Reading a nanobody interface on ribosomal protein uL24

How does a protein grip a surface crowded with carboxylates, which are already comfortable in water? That is the problem posed by this site on the large ribosomal subunit protein uL24 from Methanobrevibacter, where a few hydrophobic side chains lie among acidic ones.

The target sequence is: MSKQPRKQRKALYNAPAHTRGKHLNVTLSKELRADIGKRSLPIRSGDTVRVLRGDFDGHEGKVIDVNYSSYKVTIEEVTLAKPDGTTTFLPVDPSNLMIIDADLDDDRRIKNKGDS

Our starting binder is this nanobody: QVQLQESGGGLVQPGGSLRLSCAASGRTLEYYRMGWFRQAPGKGREFVASINWSGIITDYTDSVKGRFTISRDNAKNTMYLQMNNLKPEDTATYYCARYVRFNAPNPVEGYAHWGQGTQVTVSS

Folding the sequences together gives this model.
């Protein structure tokens, strides 16, 4: 028994994760923007991106996971070696990415204004 | 799901004209590049023309340049193909489709949601 009353988990700390889709919008390549009517799309797993900054600048790879709580994206082969010899995916900020290929077969990929 | 329906095909004499329509339902076309393809009996489906979301950027296969004009009316959710100076070699079933993949190895594989087609026959 040890918890101070102020260390009790107040409901404020357990607030539900917010939908932050506009903060996960990623700029489309020039070629994609010529073909479709958007300059950016919400990033999703399976998109192909180019990294624009950092140690992986210029790398192109498929998005593995999108973390809507931390606003980070993990990408194939964008990894960090740990001291114990294992590797882990390096979380990447969406502002450092550009979508170069997206699957548009899903009708809901581009939301229509007025869609319910 | 978007559903595409072609219309406007028919029988025409060489030198004649037809206007094909591709009407979409279920979803809007307004954000997407769209394309026309054709398939003659015993042959594969081949690219004819495409048009980007705004209608400004178009592309045509060489054999139809100067004779065919692709256009779109996003308010009516419809794409068109105006075919002038038709030749017997233009005889085919014409299909419309929505562009869905940017890195496809060939034009046909970059499109989906194909309509059922409309027949164009140019009799000599």
């Amino acid at each position: 028994m040890s918890k101070q009353p102020r260390k009790q988990r107040k409901a404020l700390y357990n607030a539900p994760a917010h939908t932050r889709g506009k903060h996960l919008n990623v700029t489309l390549s020039k070629e994609l923007r010529a073909d479709i009517g958007k300059r950016s799309l919400p990033i999703r797993s399976g998109d192909t991106v180019r990294v624009l900054r950092g140690d992986f600048d210029g790398h192109e790879g498929k998005v593995i996971d999108v973390n809507y709580s931390s606003y980070k994206v993990t990408i194939e082969e964008v990894t960090l070696a740990k001291p114990d010899g294992t590797t882990t995916f390096l979380p990447v900020d969406p502002s450092n990415l550009m979508i170069i290929d997206a699957d548009l077969d899903d009708d809901r990929r581009i939301k229509n204004k007025g869609d319910s | 799901q978007v559903q595409l329906q072609e219309s406007g095909g028919g029988l025409v004499q060489p030198g004649g004209s037809l206007r094909l329509s591709c009407a979409a339902s279920g979803r809007t076309l307004e954000y997407y590049r769209m394309g026309w393809f054709r398939q003659a009996p015993g042959k594969g489906r081949e690219f004819v023309a495409s048009i980007n979301w705004s209608g400004i950027i178009t592309d045509y296969t060489d054999s139809v340049k100067g004779r065919f004009t692709i256009s779109r009316d996003n308010a009516k959710n419809t794409m068109y193909l105006q075919m002038n100076n038709l030749k017997p070699e233009d005889t085919a079933t014409y299909y419309c489709a929505r562009y869905v993949r940017f890195n496809a190895p060939n034009p046909v594989e970059g499109y989906a949601h194909w309509g059922q087609g409309t027949q164009v026959t140019v009799s000599s």

Numbering runs sequentially along each chain, without an antibody scheme. All structures and binding outcomes here are computed predictions, and none has been measured.

The site has two parts: a helix and loop spanning target E31 to K38, and a strand and loop spanning target I100 to N112. Each candidate makes one or more swaps in the working design, our best binder so far, and is judged against it. Residues belong to the binder unless I assign them to the target.

After A112Y, does predicted binding go down? Yes, sharply. This CDR3 alanine only grazes target D105, and with tyrosine no reliable bound arrangement emerges. Perhaps the ring has no room.

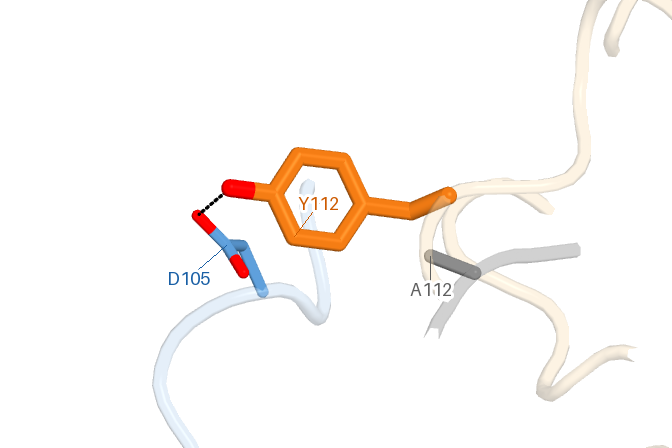
A112Y beside target D105, with the old side chain gray, the new one orange and target residues blue. Here and below, any dashes link polar atoms that lie close in one sampled model; only those that persist from model to model count as bonds in the text.

Does Y31F help or harm predicted binding? Neither, really. Either ring at this CDR1 position lies against target G37, K38 and I110, and the backbone hydrogen bond to that glycine survives. Phenylalanine also reaches target N112, without evident benefit. The hydroxyl seems dispensable, but we keep Y31.

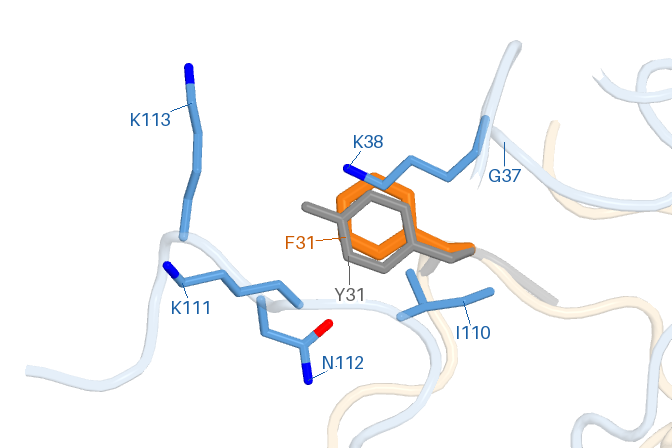
Y31F among target G37, K38, I110 and N112.

Is the R27Q candidate a weaker or stronger partner in the model? Apparently neither. Both side chains rest against target D107 from CDR1, and glutamine adds a hydrogen bond to its backbone. The charge seems unnecessary at this stage, and the working design stays as it is.

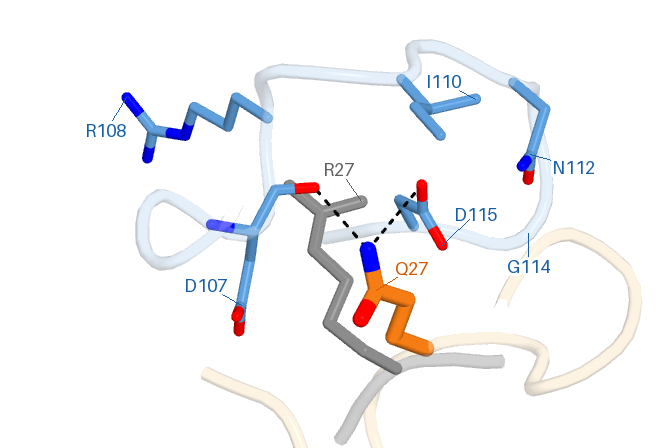
R27Q near target D107, R108 and I110.

Is the binder improved by T28S/N103G? It appears not, as predicted binding worsens. In CDR1, serine only brushes target N112, where threonine sat snugly. In CDR3, glycine gives up asparagine's hydrogen bond and packing with target D101. Either loss could matter.

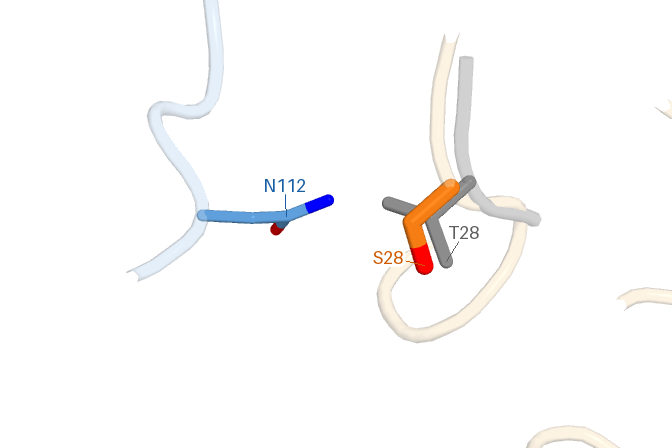
T28S beside target N112.

Is Y31E/Y99N predicted to bind more strongly? No, it appears comparable. Position 31 keeps target I110 but lets go of target G37 and K38, while CDR3 position 99 leaves target D35. Several bonds elsewhere disappear, and new ones from W53 and N103 may compensate. Neither swap is kept.

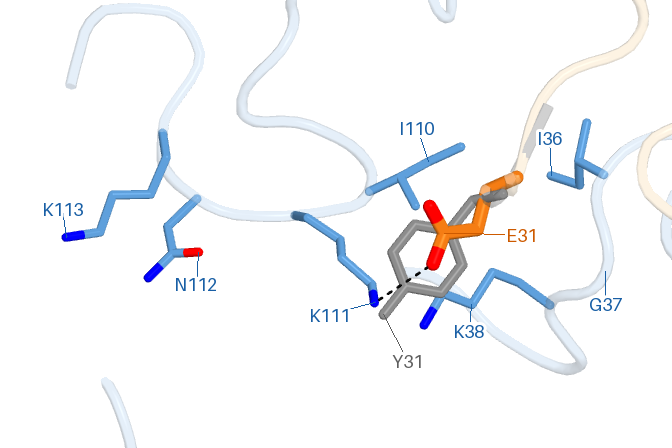
Y31E among target G37, K38 and I110.

What does T28S/R33S do to recognition of the target? Predicted recognition suffers badly, with no dependable complex. R33 in CDR1 had lain against target D35 and formed a salt bridge, which a short, neutral serine cannot do. That is a plausible cause, though position 28 changes too.

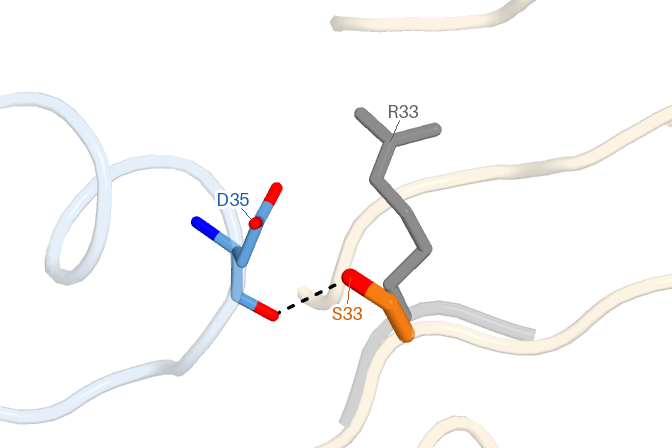
R33S beside target D35.

With F102Y/V108E, does computed binding fall? No, it rises instead. In CDR3, F102 had packed only against target L32. Tyrosine also reaches target D35, I36 and L104, hydrogen bonds to that aspartate, and pairs its backbone with target A102. Elsewhere Y32 gains a bond to target D107, while three hydrogen bonds involving backbone are lost. A ring with a polar tip plausibly suits this partly oily, partly acidic patch. Position 108 makes no lasting contact before or after, but its contribution cannot be separated out. Both swaps enter the working design.

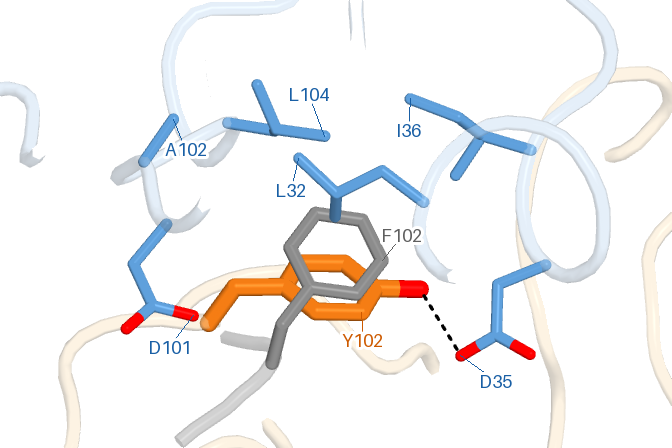
F102Y among target L32, D35, I36, A102 and L104.

Does Y31L/Y32A/R98K help or harm? It harms predicted binding greatly, leaving no convincing complex. Two CDR1 rings that covered target I110 vanish, along with the Y32 hydrogen bond to target D107. Lysine keeps the charge with which CDR3's R98 met that aspartate, but has a different reach. We cannot divide the blame.

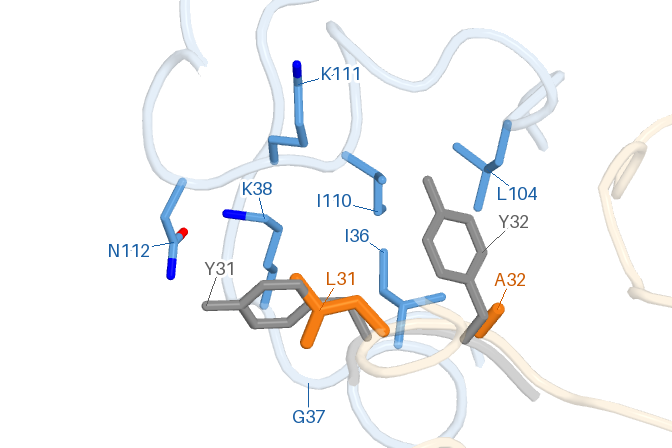
Y31L and Y32A near target G37, K38, L104 and I110.

Would E30L/R33E/Y102T make a weaker or stronger partner? Far weaker, by prediction, with no trustworthy placement on the target. E30 had no stable contact to lose. However, glutamate at 33 would face target D35 with like charge, and threonine is probably too small to replace the ring at 102.

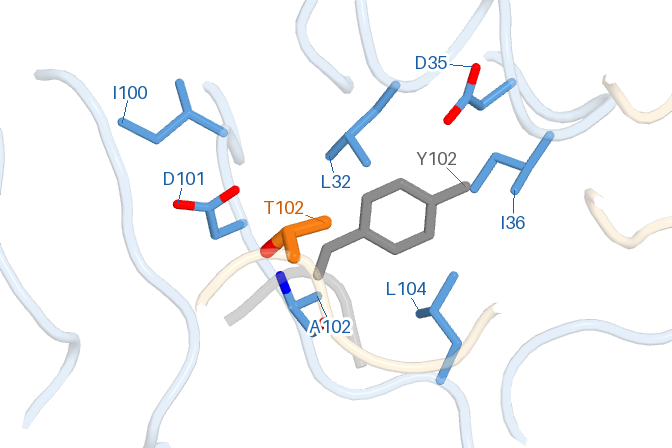
Y102T, laid onto the earlier design's pose, near target L32, D35, I36 and L104.

Does Y32F/I57F improve the binder? It appears not, since modelled binding worsens. F32 still lies against target I110 but lacks the hydroxyl that bonded to target D107. CDR2 position 57 only skims target A34 either way. The missing hydroxyl is a reasonable suspect, though it is not tested alone.

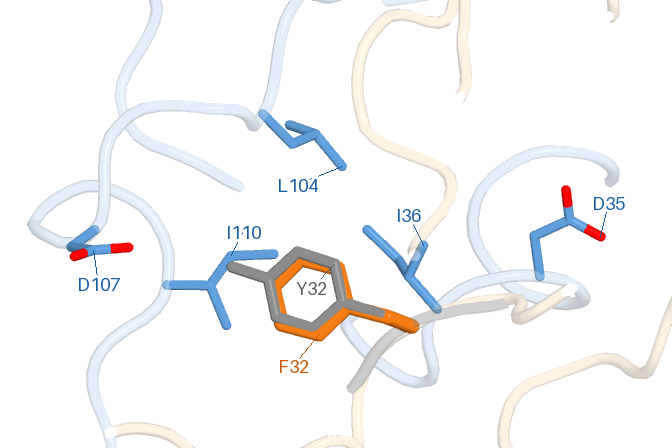
Y32F near target L104, D107 and I110.

On this working design, is Y31F predicted to bind more strongly? No, it again appears comparable. The ring keeps its contacts and adds target N112, while Y32 loses its bond to target D107. So that bond can go without obvious cost, which tempers our last explanation. Y31 stays.

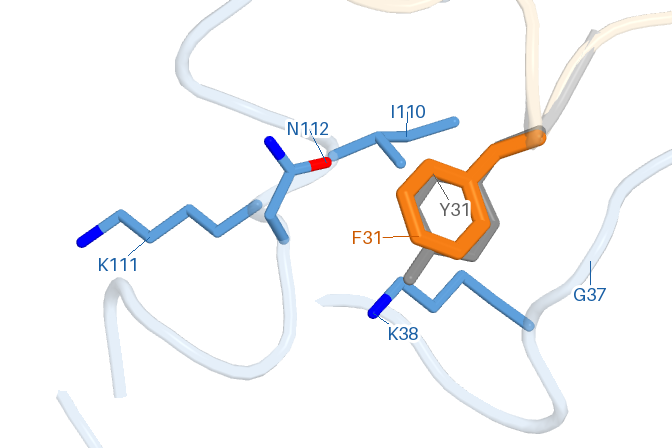
Y31F beside target G37, K38, I110 and N112.

How does N103R affect recognition? In the model, it suffers severely. Arginine finds a salt bridge with target E60 and leans on target I100 and D101, but the backbone bond from position 103 to target A102 is gone. Neighbouring Y102 also loses its bond to target D35 and its contact with target I36. The new charge pair may come at the price of displacing the loop.

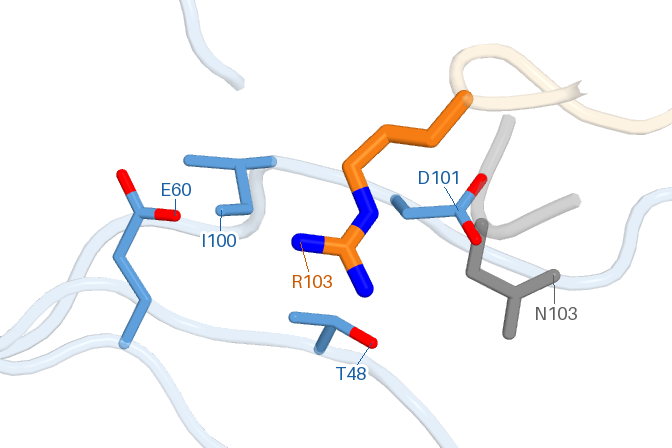
N103R, with the old binder laid onto the new pose, near target E60, I100 and D101.

After R33D/I57L, does expected binding drop? Yes, steeply, and no reliable complex forms. I57 hardly met target A34, whereas R33 paired with target D35. Placing one aspartate opposite another probably turns attraction into repulsion.

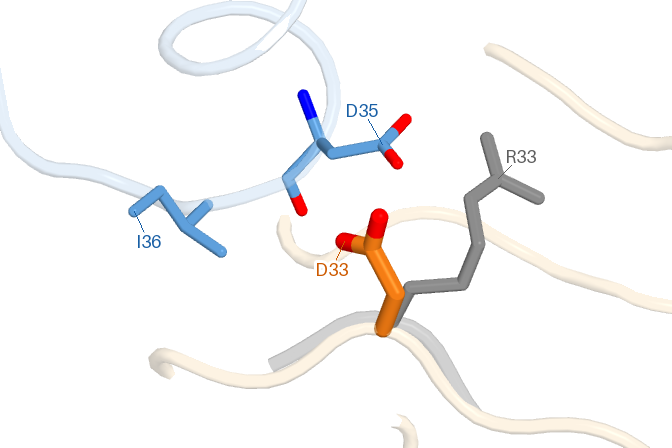
R33D, laid onto the earlier design's pose, beside target D35 and I36.

Plainly put, does Y99R help or harm predicted binding? It helps. By now Y99 has no persistent target contact, while arginine forms salt bridges with both E31 and D35 on the target's helix. Those acids sit about one turn apart, so a long, positive side chain seems well suited to span them. Nearby, R101 gains a salt bridge to target D101, and Y102 trades contacts with target I36 and A102 for target E31 and D101. We carry this swap forward.

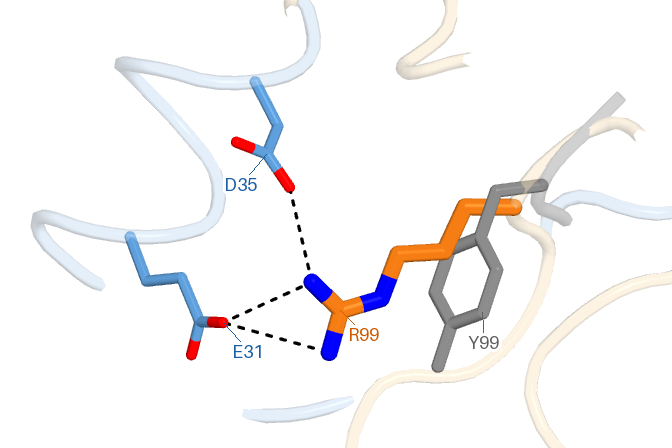
Y99R beside target E31 and D35.

Is Y31R/R101Y/Y102I a weaker or stronger partner? Much weaker, the prediction suggests. R31 brings positive charge close to target K38. Y101 hydrogen bonds to target D103 but forfeits the salt bridge with target D101, and I102 retains much of the packing without the hydrogen bond to target D35. Each change could contribute.

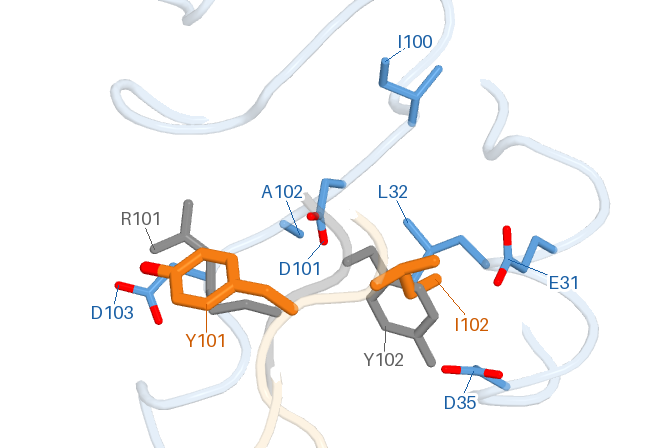
Y102I and R101Y among target E31, L32, D35, D101 and D103.

Is the design improved by Y32S/N52Y? It appears not: predicted binding collapses, with no credible bound arrangement. Serine removes a ring from target I110. In CDR2, tyrosine may be too bulky where asparagine fitted against target D35 and bonded to the backbone of target A34.

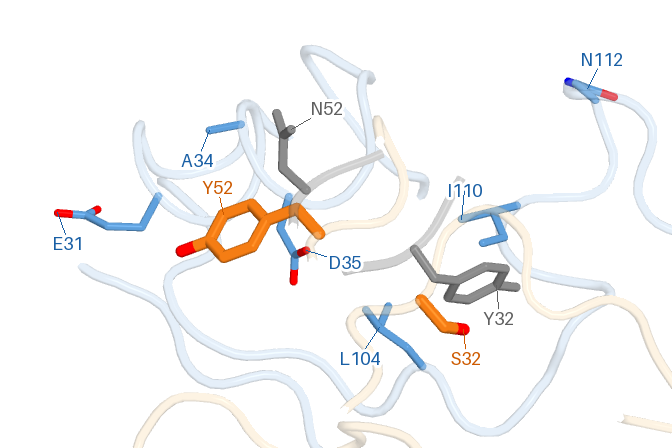
N52Y and Y32S near target A34, D35, L104 and I110.

Should we expect T28Q/Y31M/R101F to bind more strongly? No, it is predicted to bind far more weakly. Position 28 still scarcely reaches target N112, and methionine keeps target I110 while exchanging target K38 and N112 for target G37. F101 stays against target D103 but cannot form the salt bridge with target D101. Both candidates lacking R101 fare badly, which suggests its charge matters.

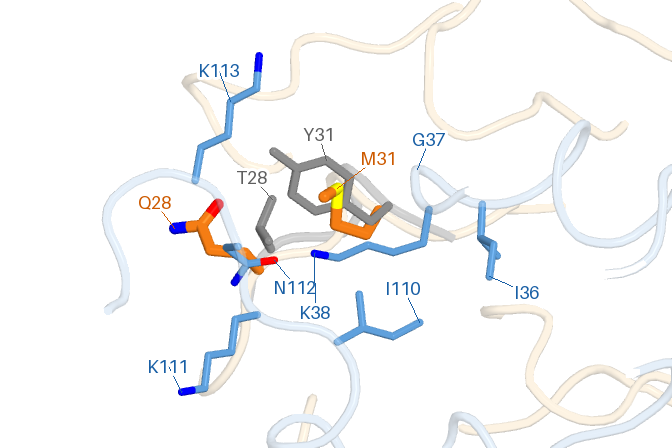
Y31M and T28Q near target G37, K38, I110 and N112.

What happens to recognition with T28S/Y31H/R98P? Predicted recognition improves. S28 settles against target N112, and H31 hydrogen bonds to the backbone of target I36 while retaining target K38 and I110. Y32 gains a bond to the backbone of target L104. Yet proline abandons salt bridges with target D105 and D107, so the contacts alone do not clearly explain the gain. Proline might favorably shape the base of CDR3, but no swap is isolated. All three join the working design.

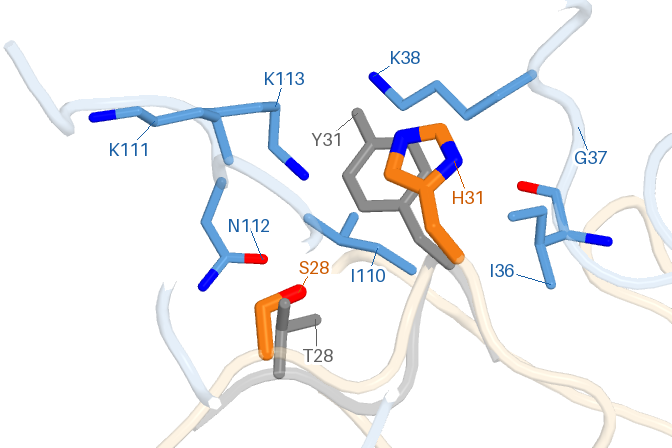
Y31H and T28S among target I36, K38, I110 and N112.

With R33E/N52Q/N103Y, does predicted binding go down? Yes, drastically, and the binder finds no dependable placement. Glutamate again reverses the charge facing target D35, glutamine lengthens a side chain that bonded to target A34, and tyrosine adds bulk beside target D101. Any of these might disrupt the fit.

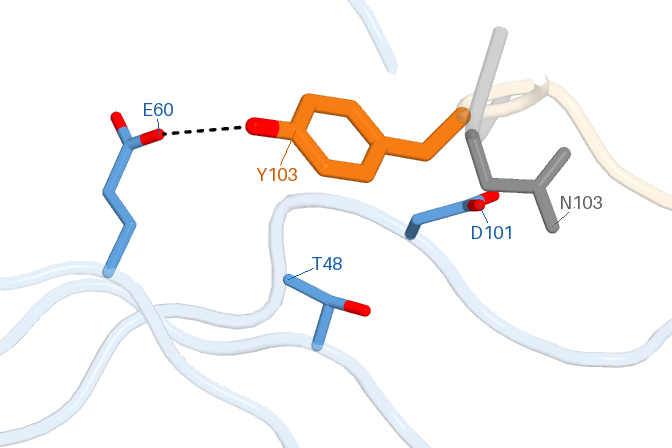
N103Y near target T48, E60 and D101.

The best design overall therefore carries T28S/Y31H/R98P/Y99R/F102Y/V108E. It is predicted to bind far better than the start, with a confidently modelled interface.

Its sequence is: QVQLQESGGGLVQPGGSLRLSCAASGRSLEHYRMGWFRQAPGKGREFVASINWSGIITDYTDSVKGRFTISRDNAKNTMYLQMNNLKPEDTATYYCAPRVRYNAPNPEEGYAHWGQGTQVTVSS

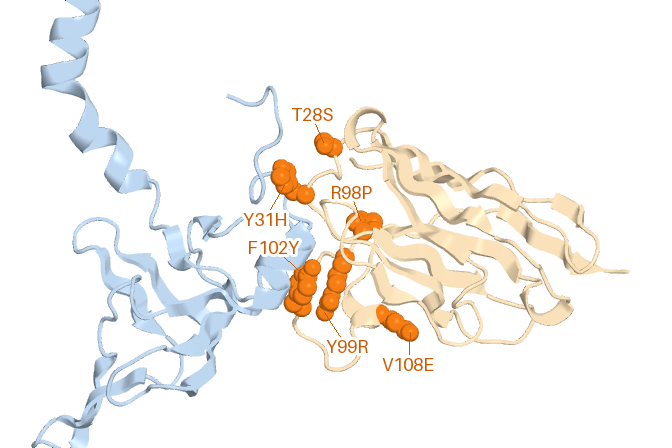
The whole final complex, with the target pale blue, the binder pale orange and side chains that differ from the start as orange spheres.

So what does this target want? The predictions favor positive side chains placed directly opposite its acids: R33 at target D35, R99 between target E31 and D35, and R101 at target D101. Only R99 is supported by a lone swap. They also favor tyrosine at 102, which combines packing and a hydrogen bond on the target's helix, and at 32, against target L104 and I110. Compact asparagines fit at 52 and 103, while W53 and V100, never varied, supply packing and backbone pairing. Position 31 is more forgiving, accepting tyrosine, phenylalanine or histidine.

The same predictions argue against an acid at 33, tyrosine at 112, small replacements for the ring at 32, and uncharged rings at 101. Nor do they favor positive charge everywhere: arginine at 103 gains a salt bridge and still makes a much poorer predicted binder.